# A helical minibinder against Brockia lithotrophica thymidylate kinase

An arginine stood out at this site on thymidylate kinase from Brockia lithotrophica. It sat beside a largely hydrophobic patch of helices, offering both a positive charge and a long aliphatic stem to the 65-residue minibinder laid across it. All structures and binding effects here were predicted rather than measured, and they may be mistaken.

Target sequence: MGEETLLTLLRRRLVTVEGPEGSGKTTFALRLREELVSSGYDVVFTREPGGTPLGEQVRTFLLSEESADVDPLTEALFYAAVRREHVVRVIRPALEAGRVVLVDRFVDSSLVYQGMVRGAGVERVRAINEVVLEGLWPSLTFYLDLPVEEALERLTRDEGRVYSRFDRLDAAFHASVREGYERLVRSEPRFVRLDARLAPDELVRRALPILTRHLAGEAPLP

Starting binder: MRRRRRIYMILAEAFREILDALKDYLDRRGDGAGREEDDELEDEIEEIVEEQEEYLRELEERVRQ

Folding the sequences together gives this model.
């Protein structure tokens, strides 16, 4: 079996969830995982930054105010380091074992946050991640789209929310993130936009048929 | 201080590992692989490595302090 054919088989089971802070990504992903497991799939759920002991330690720095002044390209490299460790130790082994991997934030977060919004340069961040992923780009990405005003409202009213430095950024930042994701959605067929104003049950009801058809498909990936 | 030094040790380790991975990519391509598109990627990665080596040295100095 050729390397591109193997990558296609692995990538088919690599599914990611993206969206701004406050969009409900983690709740959606966990509920989606529950439905997949109920349908007989063997699923690994994980998140970025994090997913490994080294990655969880670097995450603490990346989500803190101490990282706010780091150069955007340097920041992108820290995220890439975490991602490489994650791919090597968790994601690739799970895919090779035939499991579905569902990731709460992955490479697209870096393209948007570091590449576009922070200004490190999308093509530079993509180049770094081409090396990190070794072809393991996601094959299906659910983008939870939330208007800026609603994202801010949810973040300010959620008393139990664990705060990161990204939770405190203003409307202009959130608008830039949303525009960044819009650029990816327009150019990448693997994106499926979901209206994050909908209730979690409705989001899952809309996503699940798309996901199960995707996982069952044998067509070449885009 | 001990906690801050430990944080910098962790960061320096992570940063060194990613720079080494980028350098490994460049070394593998130096064996005569690829053409035009590979050359552009290689040039970009080489430039990034050159720009970021100083940051690694700064992290390593903070570990020693």
């Amino acid at each position: 079996m050729g390397e591109e054919t193997l990558l296609t088989l692995l990538r088919r089971r690599l599914v990611t969830v993206e969206g701004p802070e406050g969009s409900g990504k983690t709740t959606f992903a966990l509920r989606l995982r529950e439905e997949l497991v109920s349908s007989g799939y063997d699923v690994v759920f994980t998140r970025e930054p994090g997913g490994t002991p080294l990655g969880e330690q670097v995450r603490t720095f990346l989500l803190s105010e101490e990282s706010a002044d780091v150069d955007p390209l340097t920041e992108a490299l820290f995220y890439a380091a975490v991602r490489r460790e994650h791919v090597v130790r968790v994601i690739r082994p799970a895919l090779e074992a035939g499991r579905v991997v569902l990731v709460d934030r992955f490479v697209d977060s870096s393209l948007v946050y570091q590449g576009m919004v922070r200004g490190a340069g999308v093509e530079r961040v993509r180049a770094i991640n081409e090396v990190v992923l070794e072809g393991l780009w996601p094959s299906l990405t659910f983008y939870l789209d939330l208007p800026v005003e609603e994202a801010l409202e949810r973040l300010t009213r959620d008393e139990g929310r664990v705060y990161s430095r990204f939770d405190r950024l203003d409307a202009a930042f959130h608008a830039s993130v949303r525009e960044g994701y819009e650029r990816l959605v327009r150019s990448e067929p693997r994106f499926v936009r979901l209206d994050a104003r909908l209730a979690p049950d409705e989001l899952v009801r809309r996503a699940l048929p798309i996901l199960t058809r995707h996982l069952a498909g044998e067509a070449p990936l885009p | 201080m001990r906690r801050r030094r430990r944080i910098y040790m962790i960061l320096a380790e992570a940063f060194r590992e990613i720079l080494d991975a980028l350098k490994d990519y460049l070394d593998r391509r130096g064996d005569g692989a690829g053409r035009e598109e590979d050359d552009e990627l290689e040039d970009e990665i080489e430039e990034i490595v050159e720009e970021q080596e100083e940051y690694l040295r700064e992290l390593e100095e903070r570990v020693r302090q």

That arginine was the target's Arg124, and it formed salt bridges with Glu44 and Glu51 on the binder's second helix. On the same helix, Ile48 lay among the target's Leu73, Leu77, Arg124 and Ile128, while Tyr55 covered Thr74 and Phe78. The binder's first helix laid Leu11, Phe15, Ile18 and Leu22 along a strip running from the target's Phe61 past Leu77 to Val131. Each variant was made from the best design so far and compared with it.

## The rim of the hydrophobic patch

With A21L and Q52E together, the predicted association of the binder with the target improved. On the first helix, Ala21 had reached only the target's Arg84, whereas leucine also met Val131 and Val132. On the second, Glu52 kept the glutamine's contacts with the target's Leu73, Thr74 and Leu77, including the hydrogen bond to Thr74, but brought a like charge near Asp71. Extra hydrophobic burial was a plausible source of the gain, although neither substitution was tried alone. Both were carried forward.

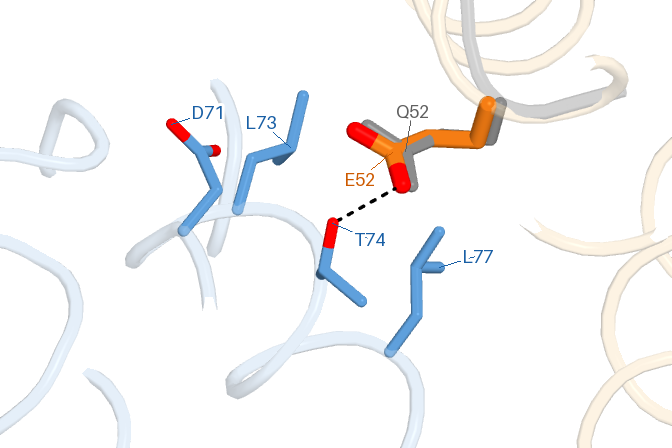
Q52E is shown beside Asp71, Leu73, Thr74 and Leu77, with the old side chain gray, the new one orange and the target's residues blue. In every panel, a dashed line is a polar contact in that particular model; the text counts only contacts that most of the models share.

The L41Y variant was expected to bind less tightly than the best design so far. Leu41, on the binder's second helix, rested against the target's Ala127, and tyrosine kept that contact while reaching Glu130. The contacts did not explain the loss, and leucine stayed.

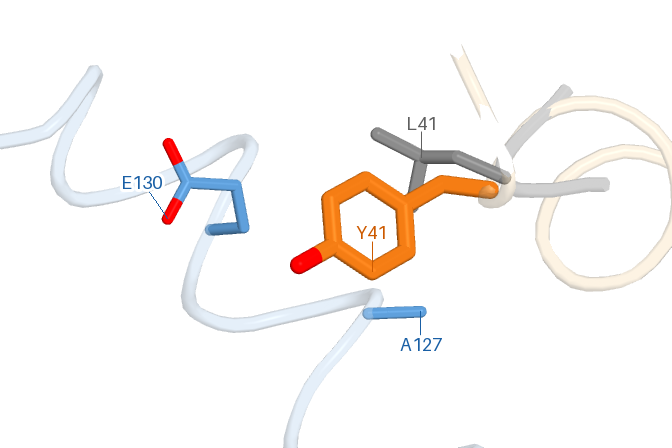
L41Y is shown with the target's Ala127 and Glu130.

Carrying E52G and Y55K, the binder was impaired in predicted binding. Glycine gave up the hydrogen bond to the target's Thr74 and only grazed Leu77, while lysine left Phe78 and scarcely reached Asp71 or Thr74. The binder's Glu51 and Leu59 picked up contacts with Leu73 and Phe78, respectively, but apparently could not make up the difference. The pair was dropped.

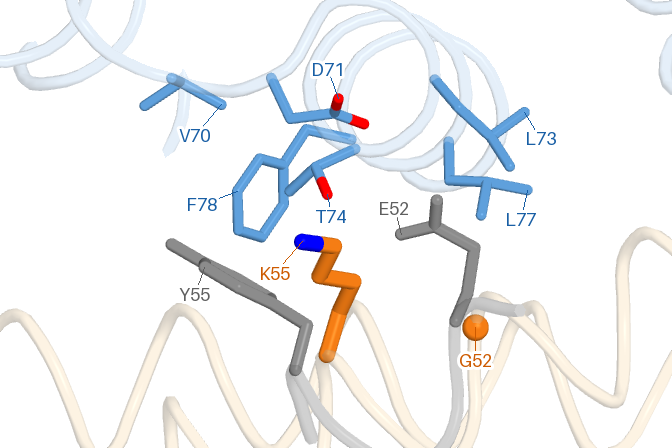
E52G and Y55K are shown near the target's Asp71, Leu73, Thr74, Leu77 and Phe78.

With L21I, the modelled association deteriorated sharply. Leucine had lain against the target's Arg84, Val131 and Val132, but the isoleucine variant could not be placed reliably on the target. The two side chains are isomers, so shape was the likely issue: isoleucine branches at the beta carbon, putting bulk close to the helix backbone. Leu21 was retained.

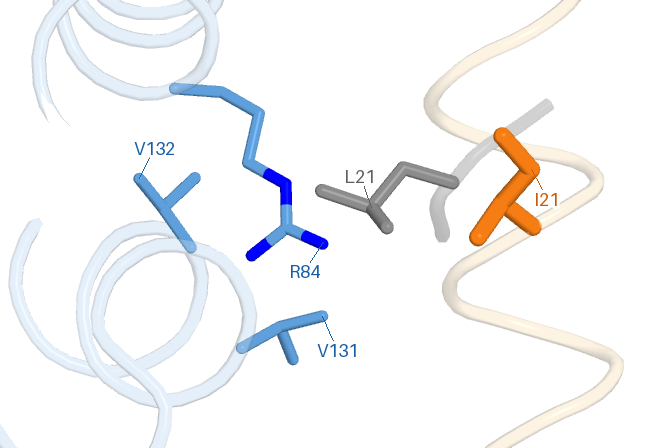
The L21I variant is laid onto the earlier design's pose, beside the target's Arg84, Val131 and Val132.

## Around the target's Glu85 and Ile128

The E17R variant was predicted to bind more tightly than the best design so far. Glu17, on the binder's first helix, had sat close to the like charge of the target's Glu85. Arginine turned that repulsion into a salt bridge and leaned against Leu54, though it also approached the positive Arg89. Elsewhere, the binder's Glu47 gained a salt bridge to Arg124. Relief of the charge conflict probably helped, and E17R joined A21L and Q52E in the best design so far.

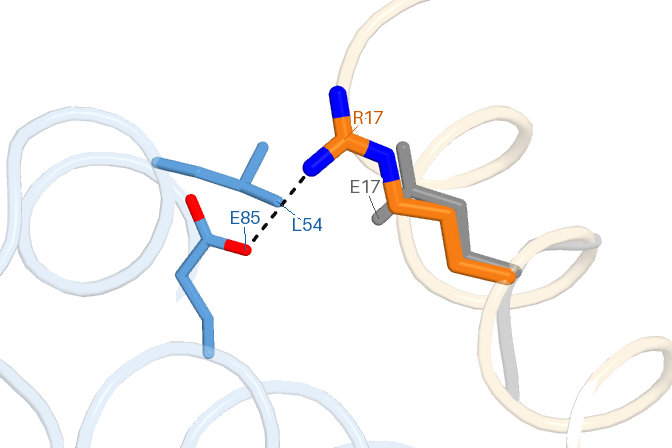
E17R is shown with the target's Leu54 and Glu85.

Carrying I45L, the binder lost ground in computed binding. Ile45, on the second helix, had touched the target's Ala127 and Val131, and leucine traded Val131 for Ile128. The binder's Glu44 also came off Ala127, and its Arg4 lost a salt bridge to Glu66. The change in branching seemed to unsettle the fit, so isoleucine was kept.

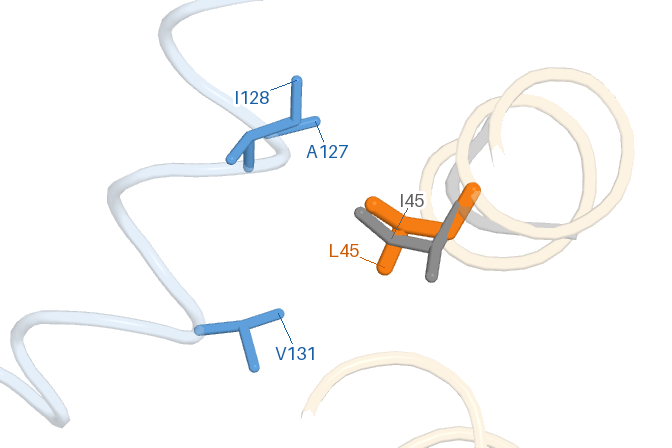
I45L is shown among the target's Ala127, Ile128 and Val131.

With I48Y and Y55I, the predicted association became far weaker. No dependable binding arrangement emerged, so there were no new contacts to inspect. A large ring may have crowded the binder's position 48, between the target's Leu73, Leu77, Arg124 and Ile128, while isoleucine may have covered less of Thr74 and Phe78 than Tyr55 had. Neither was adopted.

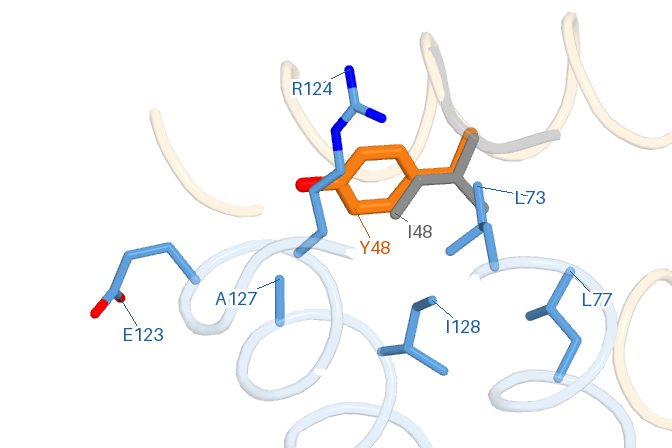
I48Y is shown with the target's Leu73, Leu77, Arg124 and Ile128.

The R17L variant was expected to bind about as well as the best design so far. Leucine lay against the target's Arg84 and Glu85 without a salt bridge, and the binder's Glu13 took over the contact with Leu54. The bridges from the binder's Arg4 and Glu47 also disappeared. This suggested that removing the acid at position 17 had mattered more than supplying a base. Arg17 remained in place.

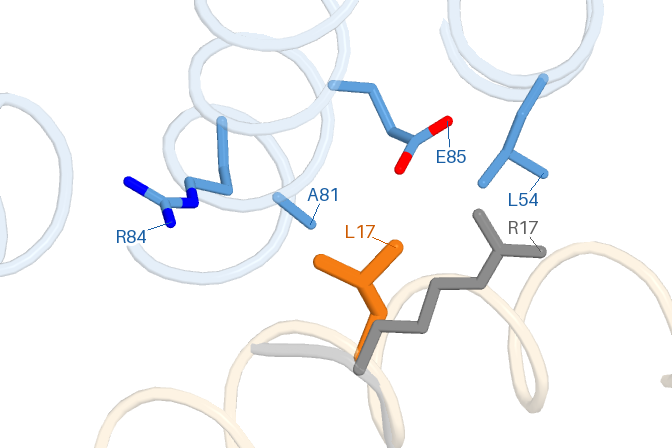
R17L is shown near the target's Leu54, Ala81, Arg84 and Glu85.

## From the target's Phe78 to Arg124

Carrying Y55K alone, the binder was severely impaired in predicted binding. Lysine formed a salt bridge with the target's Asp71 and a hydrogen bond to Thr74, but abandoned Phe78, and the binder's Glu52 no longer nestled against Thr74. Exposed polar contacts compete with water and were probably poor compensation for an aromatic ring. Why the earlier pairing with E52G had cost less was unclear. Tyr55 stayed.

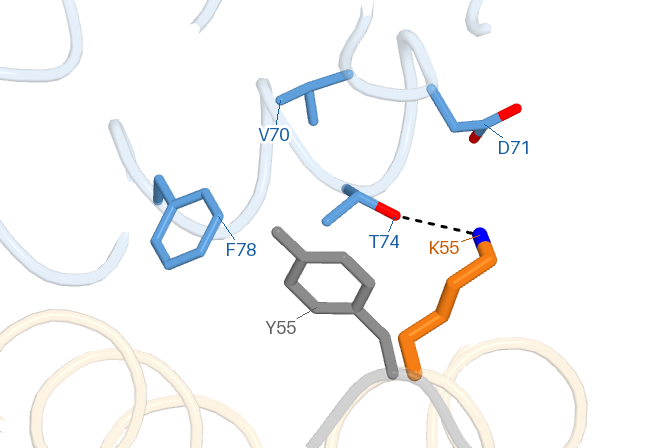
Y55K is shown with the target's Val70, Asp71, Thr74 and Phe78.

With R17L and I48Y, the computed association fell off steeply. The binder had no well-defined position on the target. Since R17L alone had been roughly neutral, suspicion fell on the tyrosine, which replaced the snug fit of Ile48 against the target's Leu73, Leu77 and Ile128. The variant was set aside.

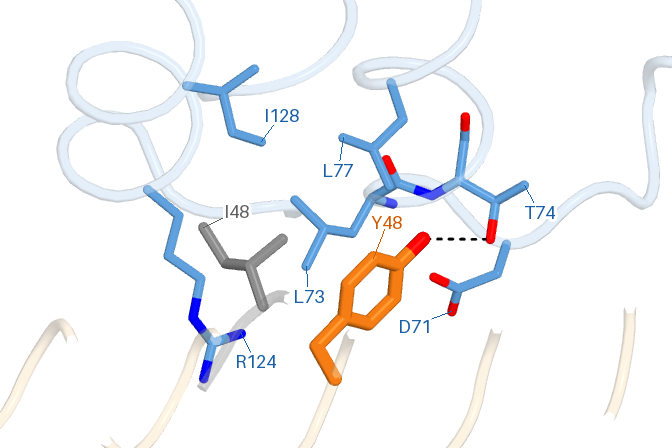
I48Y is shown near the target's Leu73, Thr74, Leu77, Arg124 and Ile128.

The variant with L19F and L21T was predicted to bind much less tightly than the best design so far. Leu19, on the binder's first helix, had only brushed the target's Leu77, whereas Leu21 had spanned Arg84, Val131 and Val132. No trustworthy complex was obtained. Threonine is beta-branched like isoleucine, and polar too, but the phenylalanine could also have contributed. Both leucines were kept.

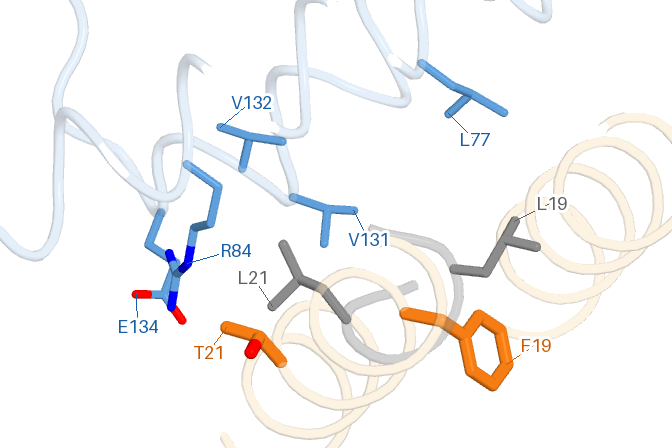
The L19F and L21T variant is laid onto the earlier design's pose, near the target's Leu77, Arg84, Val131 and Val132.

Carrying I48Y and E51M, the binder was greatly impaired in modelled binding. Tyr48 hydrogen-bonded to the target's Arg124 and still touched Leu73, but lost Leu77 and Ile128. Met51 gave up the salt bridge to Arg124 and found no lasting partner. The binder's Glu44 and Ile45 also lost contacts, as though the ring had propped the second helix away. The pair was discarded, and tyrosine at 48 remained a suspect that had not been tested alone.

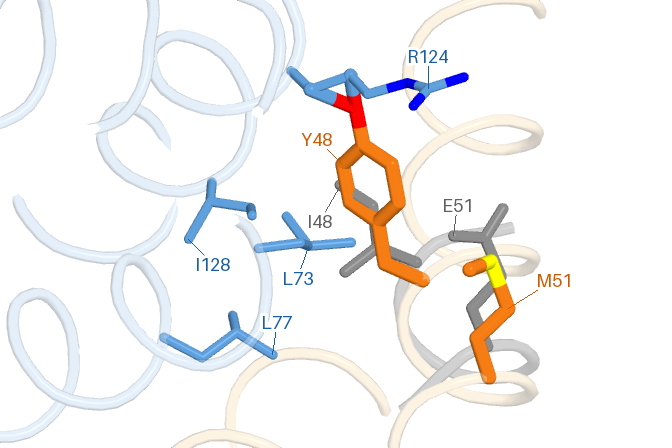
I48Y and E51M are shown with the target's Leu73, Leu77, Arg124 and Ile128.

## The surface around the target's Thr74 and Leu77

With E52F, the predicted association deteriorated greatly. Phenylalanine still met the target's Leu73, Thr74 and Leu77 and removed the like charge near Asp71, but could not hydrogen-bond to Thr74. The binder's Phe15 came off Thr74, Ile48 came off Leu73, and Glu47 lost its bridge to Arg124. The ring apparently disturbed its neighbors as well as costing a polar anchor, so Glu52 was retained.

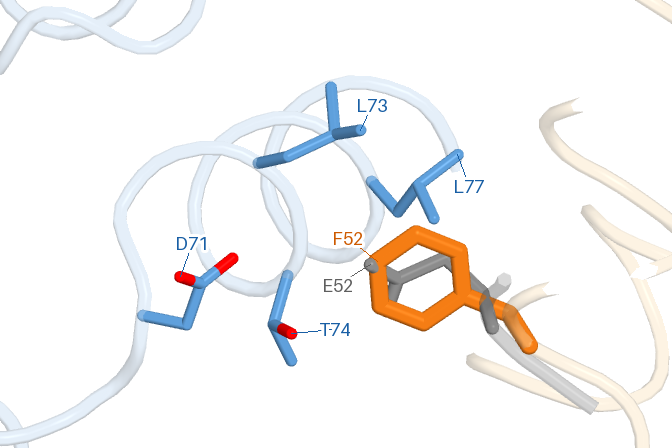
E52F is shown beside the target's Asp71, Leu73, Thr74 and Leu77.

The variant with L41H and E52I was expected to bind far less tightly than the best design so far. Histidine reached the target's Ala127 and Glu130, as tyrosine had. Ile52 kept only Leu77, losing Leu73 and the hydrogen bond to Thr74, and the binder's Arg4, Ile18 and Glu44 each lost some hold on the target. Either substitution could have hurt, and neither was kept.

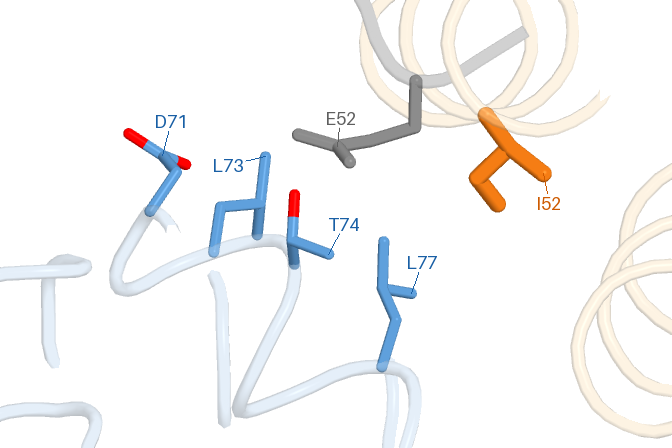
E52I is shown with the target's Asp71, Leu73, Thr74 and Leu77.

Carrying L21K and E47D, the binder suffered a large drop in predicted binding. Its placement was too uncertain to read contacts from. Lysine would have put a positive charge beside the target's Arg84 and the nonpolar Val131 and Val132, while aspartate might have been too short to reach Arg124 as Glu47 had. The best design so far stood.

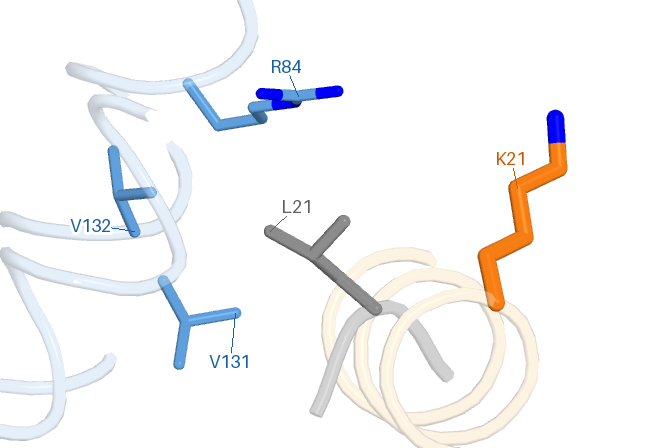
The L21K substitution is shown with the variant laid onto the earlier design's pose, beside the target's Arg84, Val131 and Val132.

With L22F and E52D, the modelled association weakened drastically. On the first helix, Phe22 extended the leucine's contact with the target's Val131 to Leu77 and Ile128, but the binder's Ile18 lost Leu77 and Ile48 lost Leu73. Asp52, a methylene shorter than glutamate, touched only Leu77 and made no hydrogen bond to Thr74. Crowding at one position and short reach at the other were both plausible, and the pair was dropped.

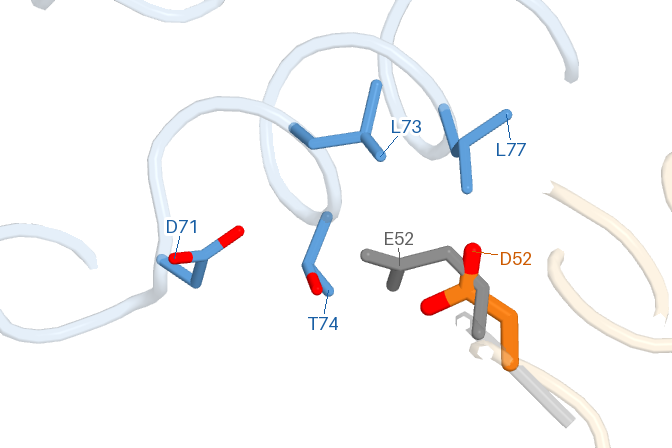
E52D is shown near the target's Asp71, Leu73, Thr74 and Leu77.

## The target's alanine patch and its flanks

The variant with A14H and I18E was predicted to bind much more weakly than the best design so far. On the binder's first helix, Ala14 had lightly touched the target's Leu54, Val58 and Ala81, and Ile18 had sat against Leu77, Ala80 and Ala81. The binder now lay differently, with His14 at the target's Leu146 and Glu18 against Gly24, hydrogen-bonding to Thr27. The original nonpolar surface probably could not accommodate the added bulk and charge together. Neither substitution was carried forward.

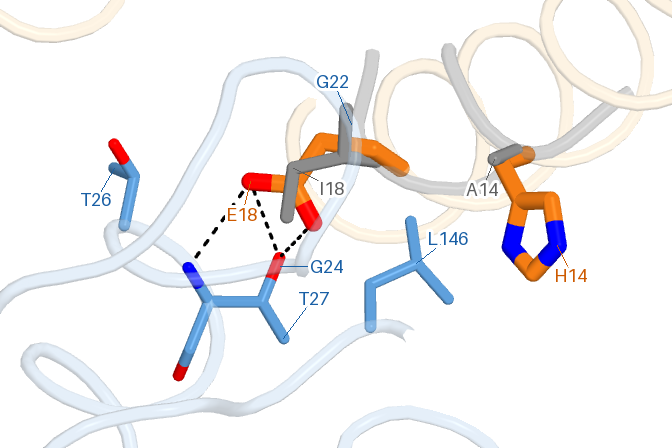
A14H and I18E are shown with the old binder laid onto the new pose, near the target's Gly24, Thr27 and Leu146.

Carrying E47L and Y55W, the binder was heavily impaired in computed binding. Leu47 lost the salt bridge and only skimmed the target's Arg124, while Trp55 met Thr74 and Phe78 just as tyrosine had. The contacts did not account for so large a loss, since R17L had shed the same bridge at no clear cost. This pair was also left behind.

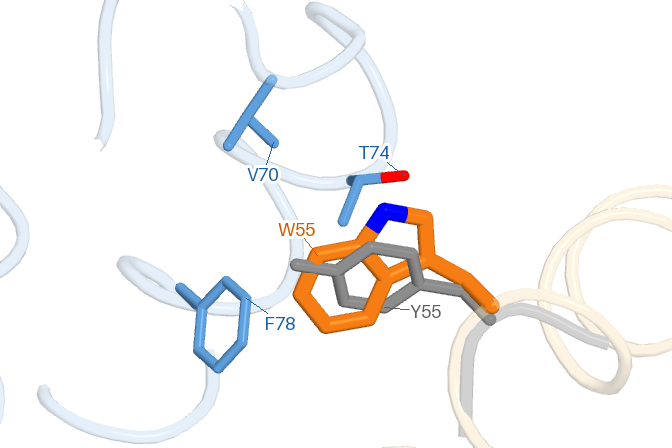
Y55W is shown with the target's Val70, Thr74 and Phe78.

## The interface as a whole

The best design overall carried E17R, A21L and Q52E. It was predicted to bind far better than the starting design, and its interface was modelled with confidence.

Final binder: MRRRRRIYMILAEAFRRILDLLKDYLDRRGDGAGREEDDELEDEIEEIVEEEEEYLRELEERVRQ

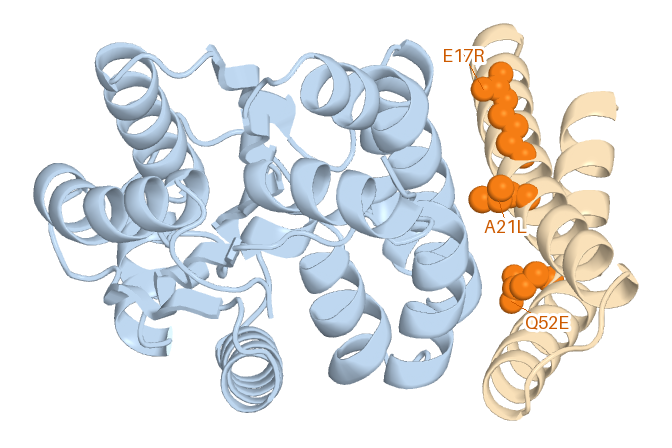
The whole final complex is shown with the target pale blue, the binder pale orange and the side chains that differ from the start as orange spheres.

The predictions favored a closely fitted hydrophobic core on the target's Leu77, Phe78, Ile128 and Val131, supplied by the binder's Leu11, Phe15, Ile18, Leu22, Ile45 and Ile48, although Leu11 and Phe15 were never varied. Shape counted as much as hydrophobicity: leucine was preferred over isoleucine at binder position 21, and the reverse at 45. At the rim, the predictions favored leucine at 41 and tyrosine at 55, over the target's Phe78.

Among the polar positions, they favored a side chain at binder position 52 with the reach of glutamate or glutamine, able to hydrogen-bond to the target's Thr74. Position 17, facing Glu85, did best without a negative charge, with arginine and leucine serving about equally. The binder's Glu44, Glu47 and Glu51 complemented the target's Arg124, though none was tested alone.

The predictions disfavored beta-branching at binder position 21, aromatic rings at 41 and 52, and lysine at 55. With less certainty, because the substitutions came in pairs, they also argued against tyrosine at 48, charge at 18 or 21, and extra bulk at 14 or 22.